The starting design was a nanobody, a single antibody domain that binds through three loops called CDR1, CDR2 and CDR3. Its target was a bacterial transcriptional regulator of the Crp/Fnr family, whose members switch genes on or off by binding DNA. Every structure and every verdict on binding below was computed, and nothing was measured in a laboratory. Residues are numbered sequentially along each chain as shown, not by an antibody scheme.

The target sequence, which may be one domain of the protein: MAAEMLGILGGLRLFRDLGPDALEQIAARCVVRKVPARRQLFRMGDPCEGLWVVVRGRVRVYRASRSGREQVLHDQGPGQPLAEVPLFDGGSCPAHARAEEDSELLFLPRADFELLYRSEPAIADAVIRDLGRRLRGAVRLIEKISLRDVPSRVGLTLLEFASAATGPPGPDGAARVGAAGVDRSRPFELSLTQTELAESLAATRESVARGLRTLREEGLIEQEGTRVRIPDPEALEARCWGM
The starting nanobody: QVQLVESGGGPVEAGGSLRLSCAASGRINSDYALAWFRQAPGKEREFLSVLWLGNGVTSIADSVKGRFTMSRDPAKITVYLQMNGLKPEDTAVYYCAAGNLDYIKNPFGADGYADWGQGTQVTVSS

A model of the two together, with the target as the first chain:
Amino acid sequence: MAAEMLGILGGLRLFRDLGPDALEQIAARCVVRKVPARRQLFRMGDPCEGLWVVVRGRVRVYRASRSGREQVLHDQGPGQPLAEVPLFDGGSCPAHARAEEDSELLFLPRADFELLYRSEPAIADAVIRDLGRRLRGAVRLIEKISLRDVPSRVGLTLLEFASAATGPPGPDGAARVGAAGVDRSRPFELSLTQTELAESLAATRESVARGLRTLREEGLIEQEGTRVRIPDPEALEARCWGM
Amino acid sequence: QVQLVESGGGPVEAGGSLRLSCAASGRINSDYALAWFRQAPGKEREFLSVLWLGNGVTSIADSVKGRFTMSRDPAKITVYLQMNGLKPEDTAVYYCAAGNLDYIKNPFGADGYADWGQGTQVTVSS
Repeated sequence: MAAEMLGILGGLRLFRDLGPDALEQIAARCVVRKVPARRQLFRMGDPCEGLWVVVRGRVRVYRASRSGREQVLHDQGPGQPLAEVPLFDGGSCPAHARAEEDSELLFLPRADFELLYRSEPAIADAVIRDLGRRLRGAVRLIEKISLRDVPSRVGLTLLEFASAATGPPGPDGAARVGAAGVDRSRPFELSLTQTELAESLAATRESVARGLRTLREEGLIEQEGTRVRIPDPEALEARCWGM
Repeated sequence: QVQLVESGGGPVEAGGSLRLSCAASGRINSDYALAWFRQAPGKEREFLSVLWLGNGVTSIADSVKGRFTMSRDPAKITVYLQMNGLKPEDTAVYYCAAGNLDYIKNPFGADGYADWGQGTQVTVSS
């Protein structure tokens, strides 16, 4: 159980840089919760009580639509966390969460996280780095949404994936290769579904699908399933920025 | 892309041990996980273990806990699967897989991993 907890916690993006000692302190303050199917974990607007991580089962994250129907945002499975952002700032839960099947979760109470945050500089550093990454992501999204139509937003996102797929150098952790050394025209796997891509772009799945088709018809991308190639990244970039 | 090369497979008698190696190269860094899976004839790929490169932490599937151990060479990106007390049921092709932490949805399932080695055969006889 403790070693299983460490493995699960170590895979969280928030804790990617934490060594075993810091992760062990976090694990020592986690409790295991068994949650039957259909049980609500938290409701939108509730105070944040702590961090949840799915060990087994499936938890649905959703909001009520204007019609009163459930709008599913995503489902979380094993190894995936819930309620990370409200943990940091004391804000309220941004959505409802409900177990969709009998589930087992880790729960880190907010008070225990705050104690660790204050007493362990490595944990505070991890939070700061995670927030920095999230802020840069939000800035990129704002730029895309404010300035471009859906095909352009899709194209810029594909260029980001192409850069990441050819990004930092080899397994020894050597420094990043500069832009001149990056070949963005090599094929890559698009790791997001069209629904996930639409969510990241504040667009509908249908408009993303049309955007992808537009770029293919213009000859700016090639696509087979999840495998994508950008034959001329500079041409795509120019198209996306209206140049 | 991450390139993965497995080695160390082969025939072994029941009760024996093998140590599999996976050498990783290419675009791999501390944001990656390396995992071992296996696929027995007619079965789907089964998760065995994962190691998070950023912090060195591992997780082991319950089905092989106590018999299999995952570890890493501290000087390079090579991971190992030490397999003890081998049984005929462990006969399978063993795969190494790599995935970026930012994109892994389920680290305990094959769908979470984008890069795979070609596999190494382990055959356990009585």

In the model, the nanobody sat on a helix near the start of the target, on the loop after it, and on a strand edge nearby. The helix offered Leu6, Gly7, Ile8, Gly10 and Gly11, a greasy surface with little side-chain bulk at the glycines. CDR2 lay along it: Trp52 packed on Gly10 and Gly11 and hydrogen-bonded to the backbone of Gly7, Val57 packed on Leu6, and Ser59 on Gly7. The side chain of Asn55 hydrogen-bonded to the backbone of Gly10, Phe15 and Leu18. The target's loop carried Arg13 and Arg16, and the nanobody's Asp31 (CDR1) and Asp102 (CDR3) both formed salt bridges with Arg16. Also in CDR3, Leu101 packed on Gly11, Arg13 and Arg16, Phe108 packed on Ile8 and Pro78, and Lys105 paired its charge with Glu196 while its backbone hydrogen-bonded to Gln80. Framework residue Asp62 formed a salt bridge with Arg56 but sat close to Glu4, a like charge. This design was the first reference; each candidate was built on the reference of its moment and compared with it.

The first candidate carried two CDR3 replacements, Asp102Glu and Tyr103Gly. Together they were predicted to destabilize the complex greatly, so the reference stayed. Asp102 had held Arg16 by a salt bridge, while Tyr103 had no steady contact with the target. The candidate's placement was too uncertain for its contacts to be read. Glutamate keeps the negative charge, so its extra length may be what fitted poorly, though the loss of the tyrosine side chain could also have mattered.

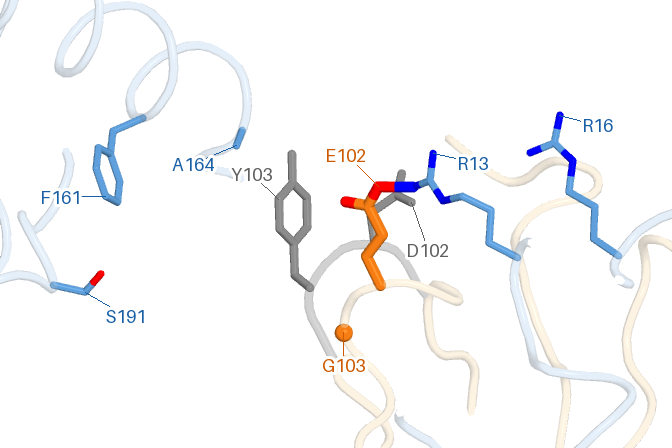
Close-up of Asp102Glu and Tyr103Gly near target residues Arg13, Arg16, Phe161, Ala164 and Ser191, with the old side chains gray, the new ones orange and the target's residues blue. Only one of the repeated predictions is pictured each time, with dashes for its possible hydrogen bonds; some don't hold up in repeat predictions, and the text doesn't count them.

The next candidate combined Gly26Thr and Asp31Gln in CDR1 with Leu101Tyr in CDR3. The modelled interaction became weaker, and the reference was kept. Gly26 had touched nothing steadily, but Asp31 had paired with Arg16 and Leu101 had packed on Gly11, Arg13 and Arg16. No reliable new pose emerged. Glutamine is polar but uncharged, so the lost attraction to Arg16 probably contributed; the other two changes cannot be ruled out.

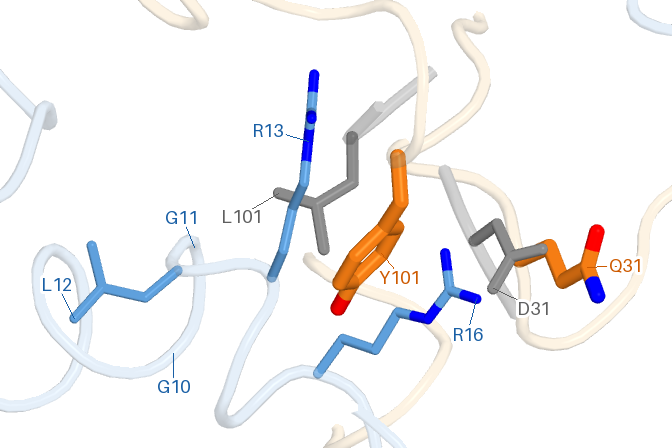
Close-up of Leu101Tyr and Asp31Gln near target residues Gly10, Gly11, Arg13 and Arg16.

Asn55Ala, Leu101Lys and Phe108Leu came next, one in CDR2 and two in CDR3. The modelled interface deteriorated severely, and the reference did not change. All three positions had been in contact: Asn55 with the target's backbone, Leu101 with the glycine and arginines, Phe108 with Ile8 and Pro78. The model gave no trustworthy view of what replaced those contacts. A likely factor is that lysine brought a positive charge toward Arg13 and Arg16, but the three effects cannot be separated.

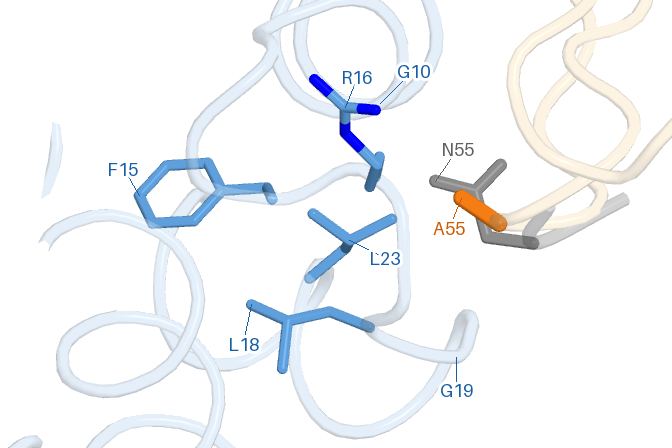
Close-up of Asn55Ala, with the variant laid onto the earlier design's pose, near target residues Gly10, Phe15, Arg16 and Leu18.

Another candidate took Arg27Tyr and Ile28Lys in CDR1, with Trp52Leu in CDR2. It was predicted to destabilize the complex by a wide margin, leaving the reference in place. Neither CDR1 residue had made steady contact, whereas Trp52 had lain on Gly10 and Gly11. The new arrangement could not be modelled with confidence. Leucine is greasy but has no aromatic ring, which may be what the glycine surface missed.

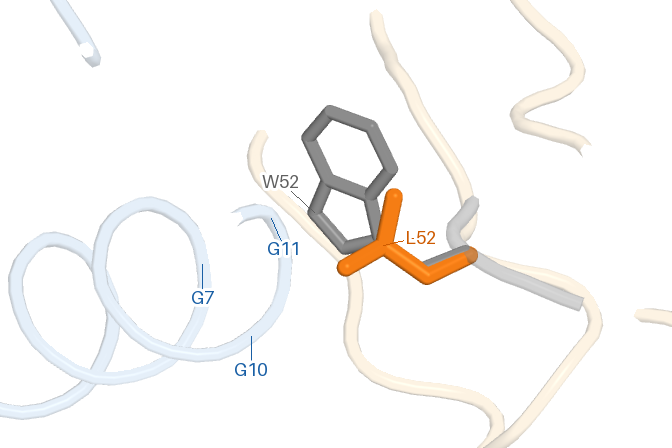
Close-up of Trp52Leu, with the variant laid onto the earlier design's pose, near target residues Gly7, Gly10 and Gly11.

Three CDR3 replacements followed: Leu101Gln, Ile104Gly and Lys105Val. The modelled interaction was much weaker, so the reference carried over. Leu101 had packed on Gly11 and the two arginines, and Lys105 had paired with Glu196; Ile104 had no steady contact. The variant's pose was again unclear. Valine cannot carry the charge that faced Glu196, which may explain part of the loss, but not a share that can be measured here.

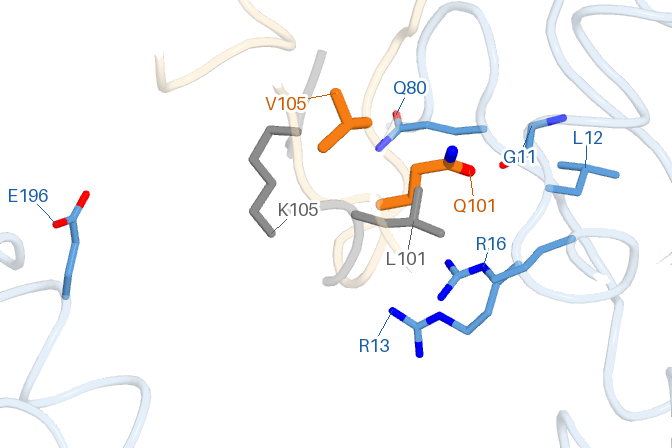
Close-up of Leu101Gln and Lys105Val near target residues Gly11, Arg13, Arg16, Gln80 and Glu196.

The following candidate held Gly26Asn in CDR1, Val57Phe in CDR2 and Tyr103Gly in CDR3. The modelled interface became far worse, and the reference survived. Only Val57 had been in steady contact, packing on Leu6. The model was too unsure to show where the phenylalanine went. Its much larger side chain may have been too big for the space beside the helix, although it did not arrive alone.

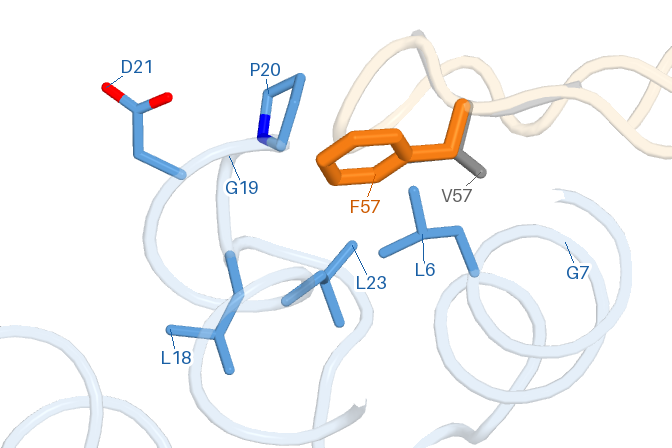
Close-up of Val57Phe, with the variant laid onto the earlier design's pose, near target residues Leu6, Gly7, Leu18 and Leu23.

Val57Ala in CDR2 was then paired with Phe108Tyr in CDR3. This pair was predicted to stabilize the complex greatly, and it became the new reference. Ala57 made only slight contact with the helix, while Tyr108 kept Ile8 and Pro78 and added Gly79. The whole pose shifted: Asn55 now packed on Gly10 but lost its hydrogen bond to Leu18, and Leu101 no longer packed on Gly11. The smaller alanine may have let the nanobody settle differently, but the pair was never split.

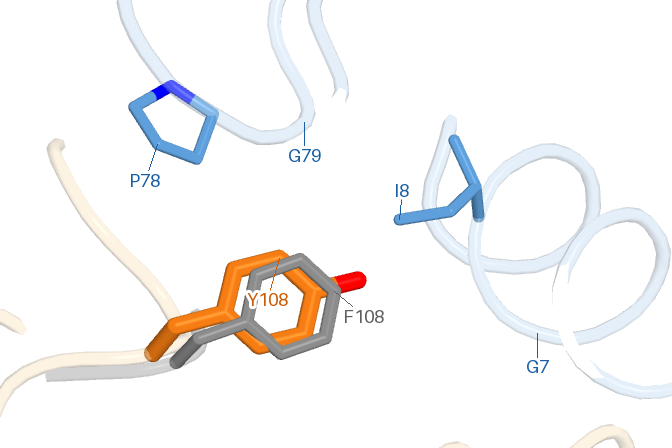
Close-up of Phe108Tyr near target residues Gly7, Ile8, Pro78 and Gly79.

On that reference, the next candidate made Asn55Ser in CDR2 and Asp102Asn in CDR3. The pair was predicted to destabilize the complex strongly, and was dropped. In the shifted pose, the side chain of Asn55 bonded to the backbone of Gly10, Phe15 and Arg16 and packed on Gly10 and Leu23. Asp102 paired with Arg16, and its backbone bonded to Arg13. The variant's own contacts were not dependable. Asparagine has no charge to offer Arg16, a plausible cause alongside the shorter serine.

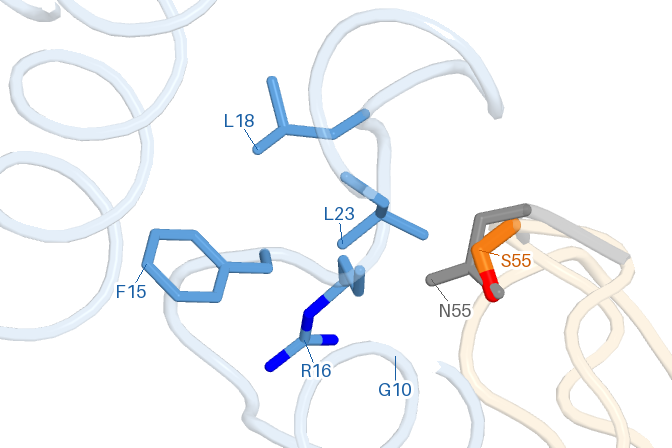
Close-up of Asn55Ser, with the variant laid onto the earlier design's pose, near target residues Gly10, Phe15, Arg16 and Leu23.

Asn55Ser returned, this time with Ser30His in CDR1. Again the modelled interaction weakened greatly, and the reference held. Ser30 had touched nothing steadily, so the established contacts at stake were those of Asn55. No firm pose was available to show their fate. Serine is shorter than asparagine and may have reached fewer backbone partners, though a harmful effect of the histidine remains possible.

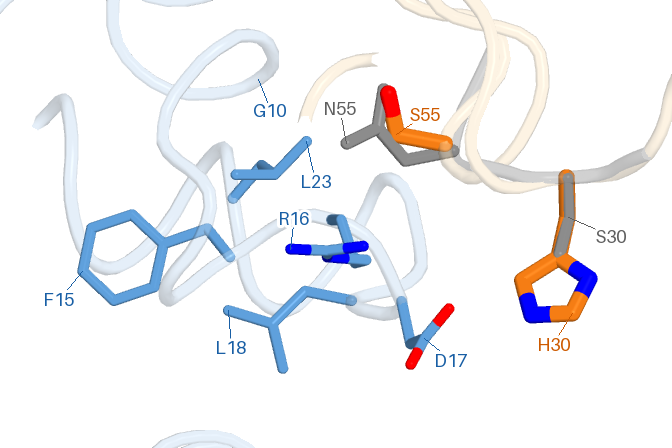
Close-up of Asn55Ser and Ser30His, with the variant laid onto the earlier design's pose, near target residues Gly10, Phe15, Arg16 and Leu23.

Ser59Asn in CDR2 and Ile104Met in CDR3 formed the next candidate. The modelled interface improved, and both replacements entered the reference. Ser59 had made only glancing contact with Gly7 and Ile8; Asn59 packed on Gly7. Residue 104 stayed at the edge of Arg13 before and after. The larger side chain at 59 probably filled space that serine had left, but methionine may have helped too.

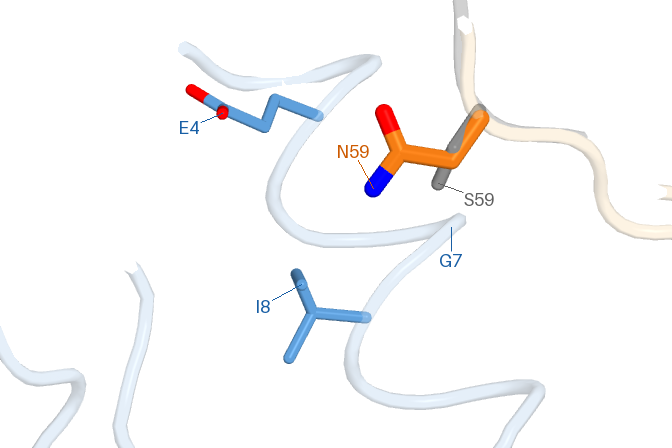
Close-up of Ser59Asn near target residues Glu4, Gly7 and Ile8.

Two neighbours in CDR3 changed next, through Leu101Ile and Asp102Glu. The result was a much weaker modelled interaction, and the reference was retained. This time the contacts could be read, and they looked sound. Ile101 kept its backbone hydrogen bond to Arg13 and packed on Arg13 and Arg16, while Glu102 kept both its backbone bond to Arg13 and its salt bridge with Arg16. These contacts do not explain the loss.

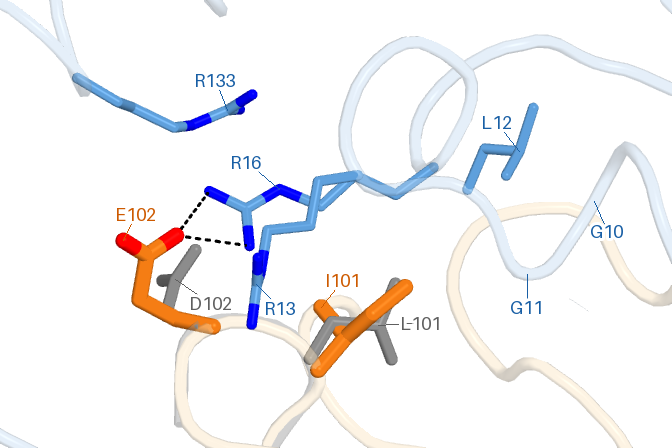
Close-up of Leu101Ile and Asp102Glu, with the old binder laid onto the new pose, near target residues Gly11, Arg13 and Arg16.

Asn55Ser was next joined by Leu101Met. The prediction was essentially unchanged, so the reference was not replaced. Ser55 still bonded to the backbone of Gly10 and packed there, and it made a backbone-to-backbone hydrogen bond with Arg16, but it lost Phe15 and Leu23. Met101 kept the backbone bond to Arg13 and packed on Gly11 and Arg16. Gains at one position may have balanced losses at the other.

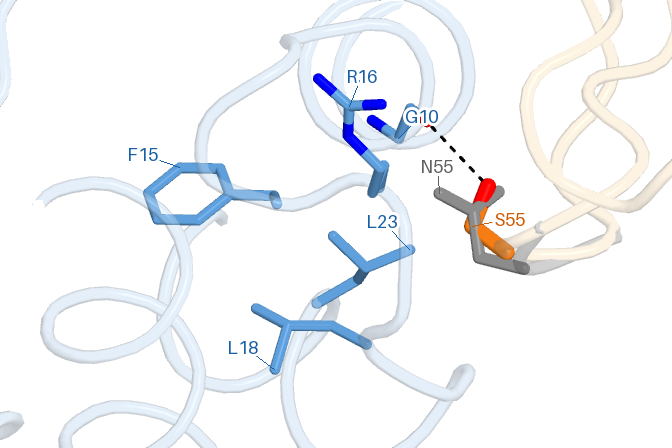
Close-up of Asn55Ser, with the old binder laid onto the new pose, near target residues Gly10, Phe15, Arg16 and Leu23.

A triple candidate brought Trp52Tyr and Asn59Leu in CDR2 and Tyr103Lys in CDR3. The set was predicted to stabilize the complex, and all three were carried forward. Tyr52 still packed on Gly10 and Gly11, though without tryptophan's hydrogen bond to Gly7. Leu59 packed on Glu4, Gly7 and Ile8, where Asn59 had reached only Gly7. Lys103, like the tyrosine before it, only grazed Arg13. Elsewhere, Asn55 packed on Arg16, Ala57 packed on Gly10, and Met104 gained a backbone hydrogen bond to Arg13, while Tyr108 let go of Ile8. Greasy leucine suits Ile8, a likely but unisolated source of the gain.

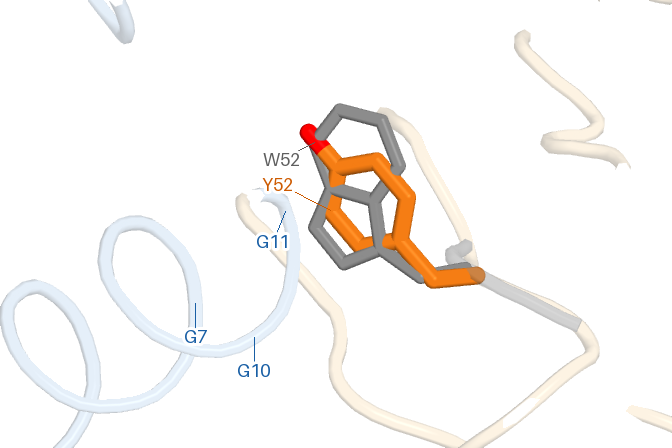
Close-up of Trp52Tyr near target residues Gly7, Gly10 and Gly11.

Asn29Thr in CDR1 was tried with Leu101Met in CDR3. The modelled interaction came out level with the reference, which stayed put. Residue 29 had no steady contact in either form. Met101 again packed on Gly11 and Arg16 and kept its backbone bond to Arg13. Methionine, flexible and greasy like leucine, was apparently an acceptable substitute, yet its extra packing brought no visible advantage.

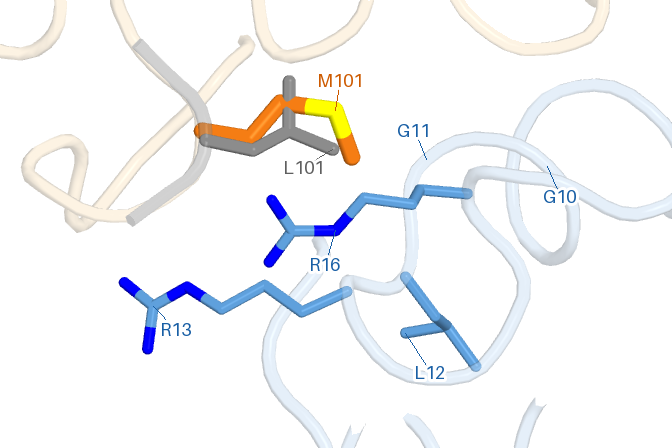
Close-up of Leu101Met near target residues Gly10, Gly11, Arg13 and Arg16.

Next came Tyr52Lys in CDR2 with Leu101Asn and Asn106Pro in CDR3. The modelled interface deteriorated badly, and the reference was unaffected. Tyr52 had packed on Gly10 and Gly11, Leu101 had bonded to Arg13 through its backbone, and Asn106 had just brushed Pro78. The new contacts could not be established. Lysine replaced an aromatic ring with a charged chain, a probable handicap over the glycines, but proline or asparagine may share the blame.

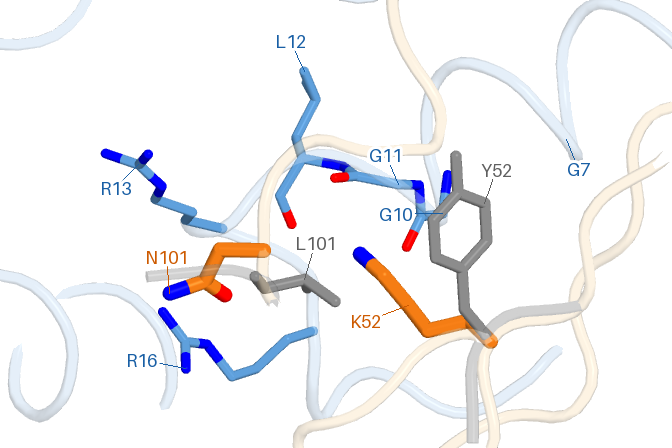
Close-up of Leu101Asn and Tyr52Lys, with the variant laid onto the earlier design's pose, near target residues Gly10, Gly11, Arg13 and Arg16.

Tyr52Gln and Met104Tyr made up another candidate. It was predicted to destabilize the complex heavily, and the reference stood. Tyr52 had covered Gly10 and Gly11, and Met104 had bonded to Arg13 through its backbone. The variant had no pose clear enough to compare. Glutamine, too, lacks an aromatic ring, which may account for some of the loss; the bulkier tyrosine at 104 is an equally open possibility.

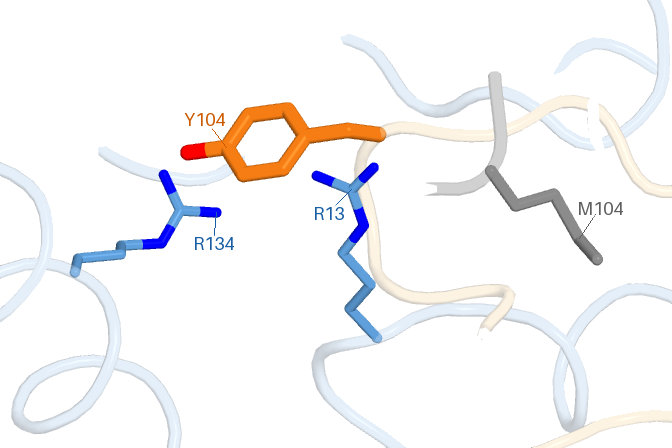
Close-up of Met104Tyr, with the variant laid onto the earlier design's pose, near target residues Arg13 and Arg134.

That was the last candidate, so the best design overall was the reference set by the triple replacement. It differs from the start by Trp52Tyr, Val57Ala, Ser59Leu, Tyr103Lys, Ile104Met and Phe108Tyr, and its predicted binding is far stronger than the starting design's.

The final nanobody: QVQLVESGGGPVEAGGSLRLSCAASGRINSDYALAWFRQAPGKEREFLSVLYLGNGATLIADSVKGRFTMSRDPAKITVYLQMNGLKPEDTAVYYCAAGNLDKMKNPYGADGYADWGQGTQVTVSS

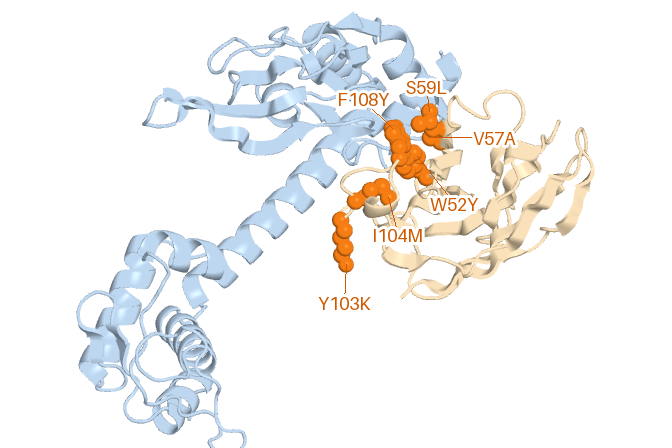
The whole final complex, with the target pale blue, the binder pale orange and the side chains that differ from the start shown as orange spheres.

What this target seems to want is a close fit along its glycine-rich helix and negative charge facing Arg16. On the binder, the predictions favor an aromatic residue at 52, over Gly10 and Gly11: tryptophan and tyrosine both served, while leucine, lysine and glutamine appeared only in candidates that fared much worse. They favor a small residue at 57, where alanine was part of a large gain and phenylalanine part of a large loss, and a greasy one at 59, where leucine reached Glu4, Gly7 and Ile8. Asparagine at 55 is the safer choice for holding the target's backbone; serine was tolerated once, beside Met101, but failed in two other pairings.

In CDR3, aspartate at 102 looks worth keeping, since glutamate and asparagine came only with large losses, even when glutamate's salt bridge survived. Asp31 also faces Arg16, and its one replacement, among three, went with a weaker prediction. At 101, leucine and methionine were about equal; polar or charged residues there are best avoided, though none was tested alone. Tyrosine at 108 packs well on Pro78 and Gly79. Lys105 keeps its backbone bond to Gln80 in the final model, and its only replacement, valine, was in a failed set. Most of these edits travelled in company, so each preference is a lead to be tested singly, and then at the bench.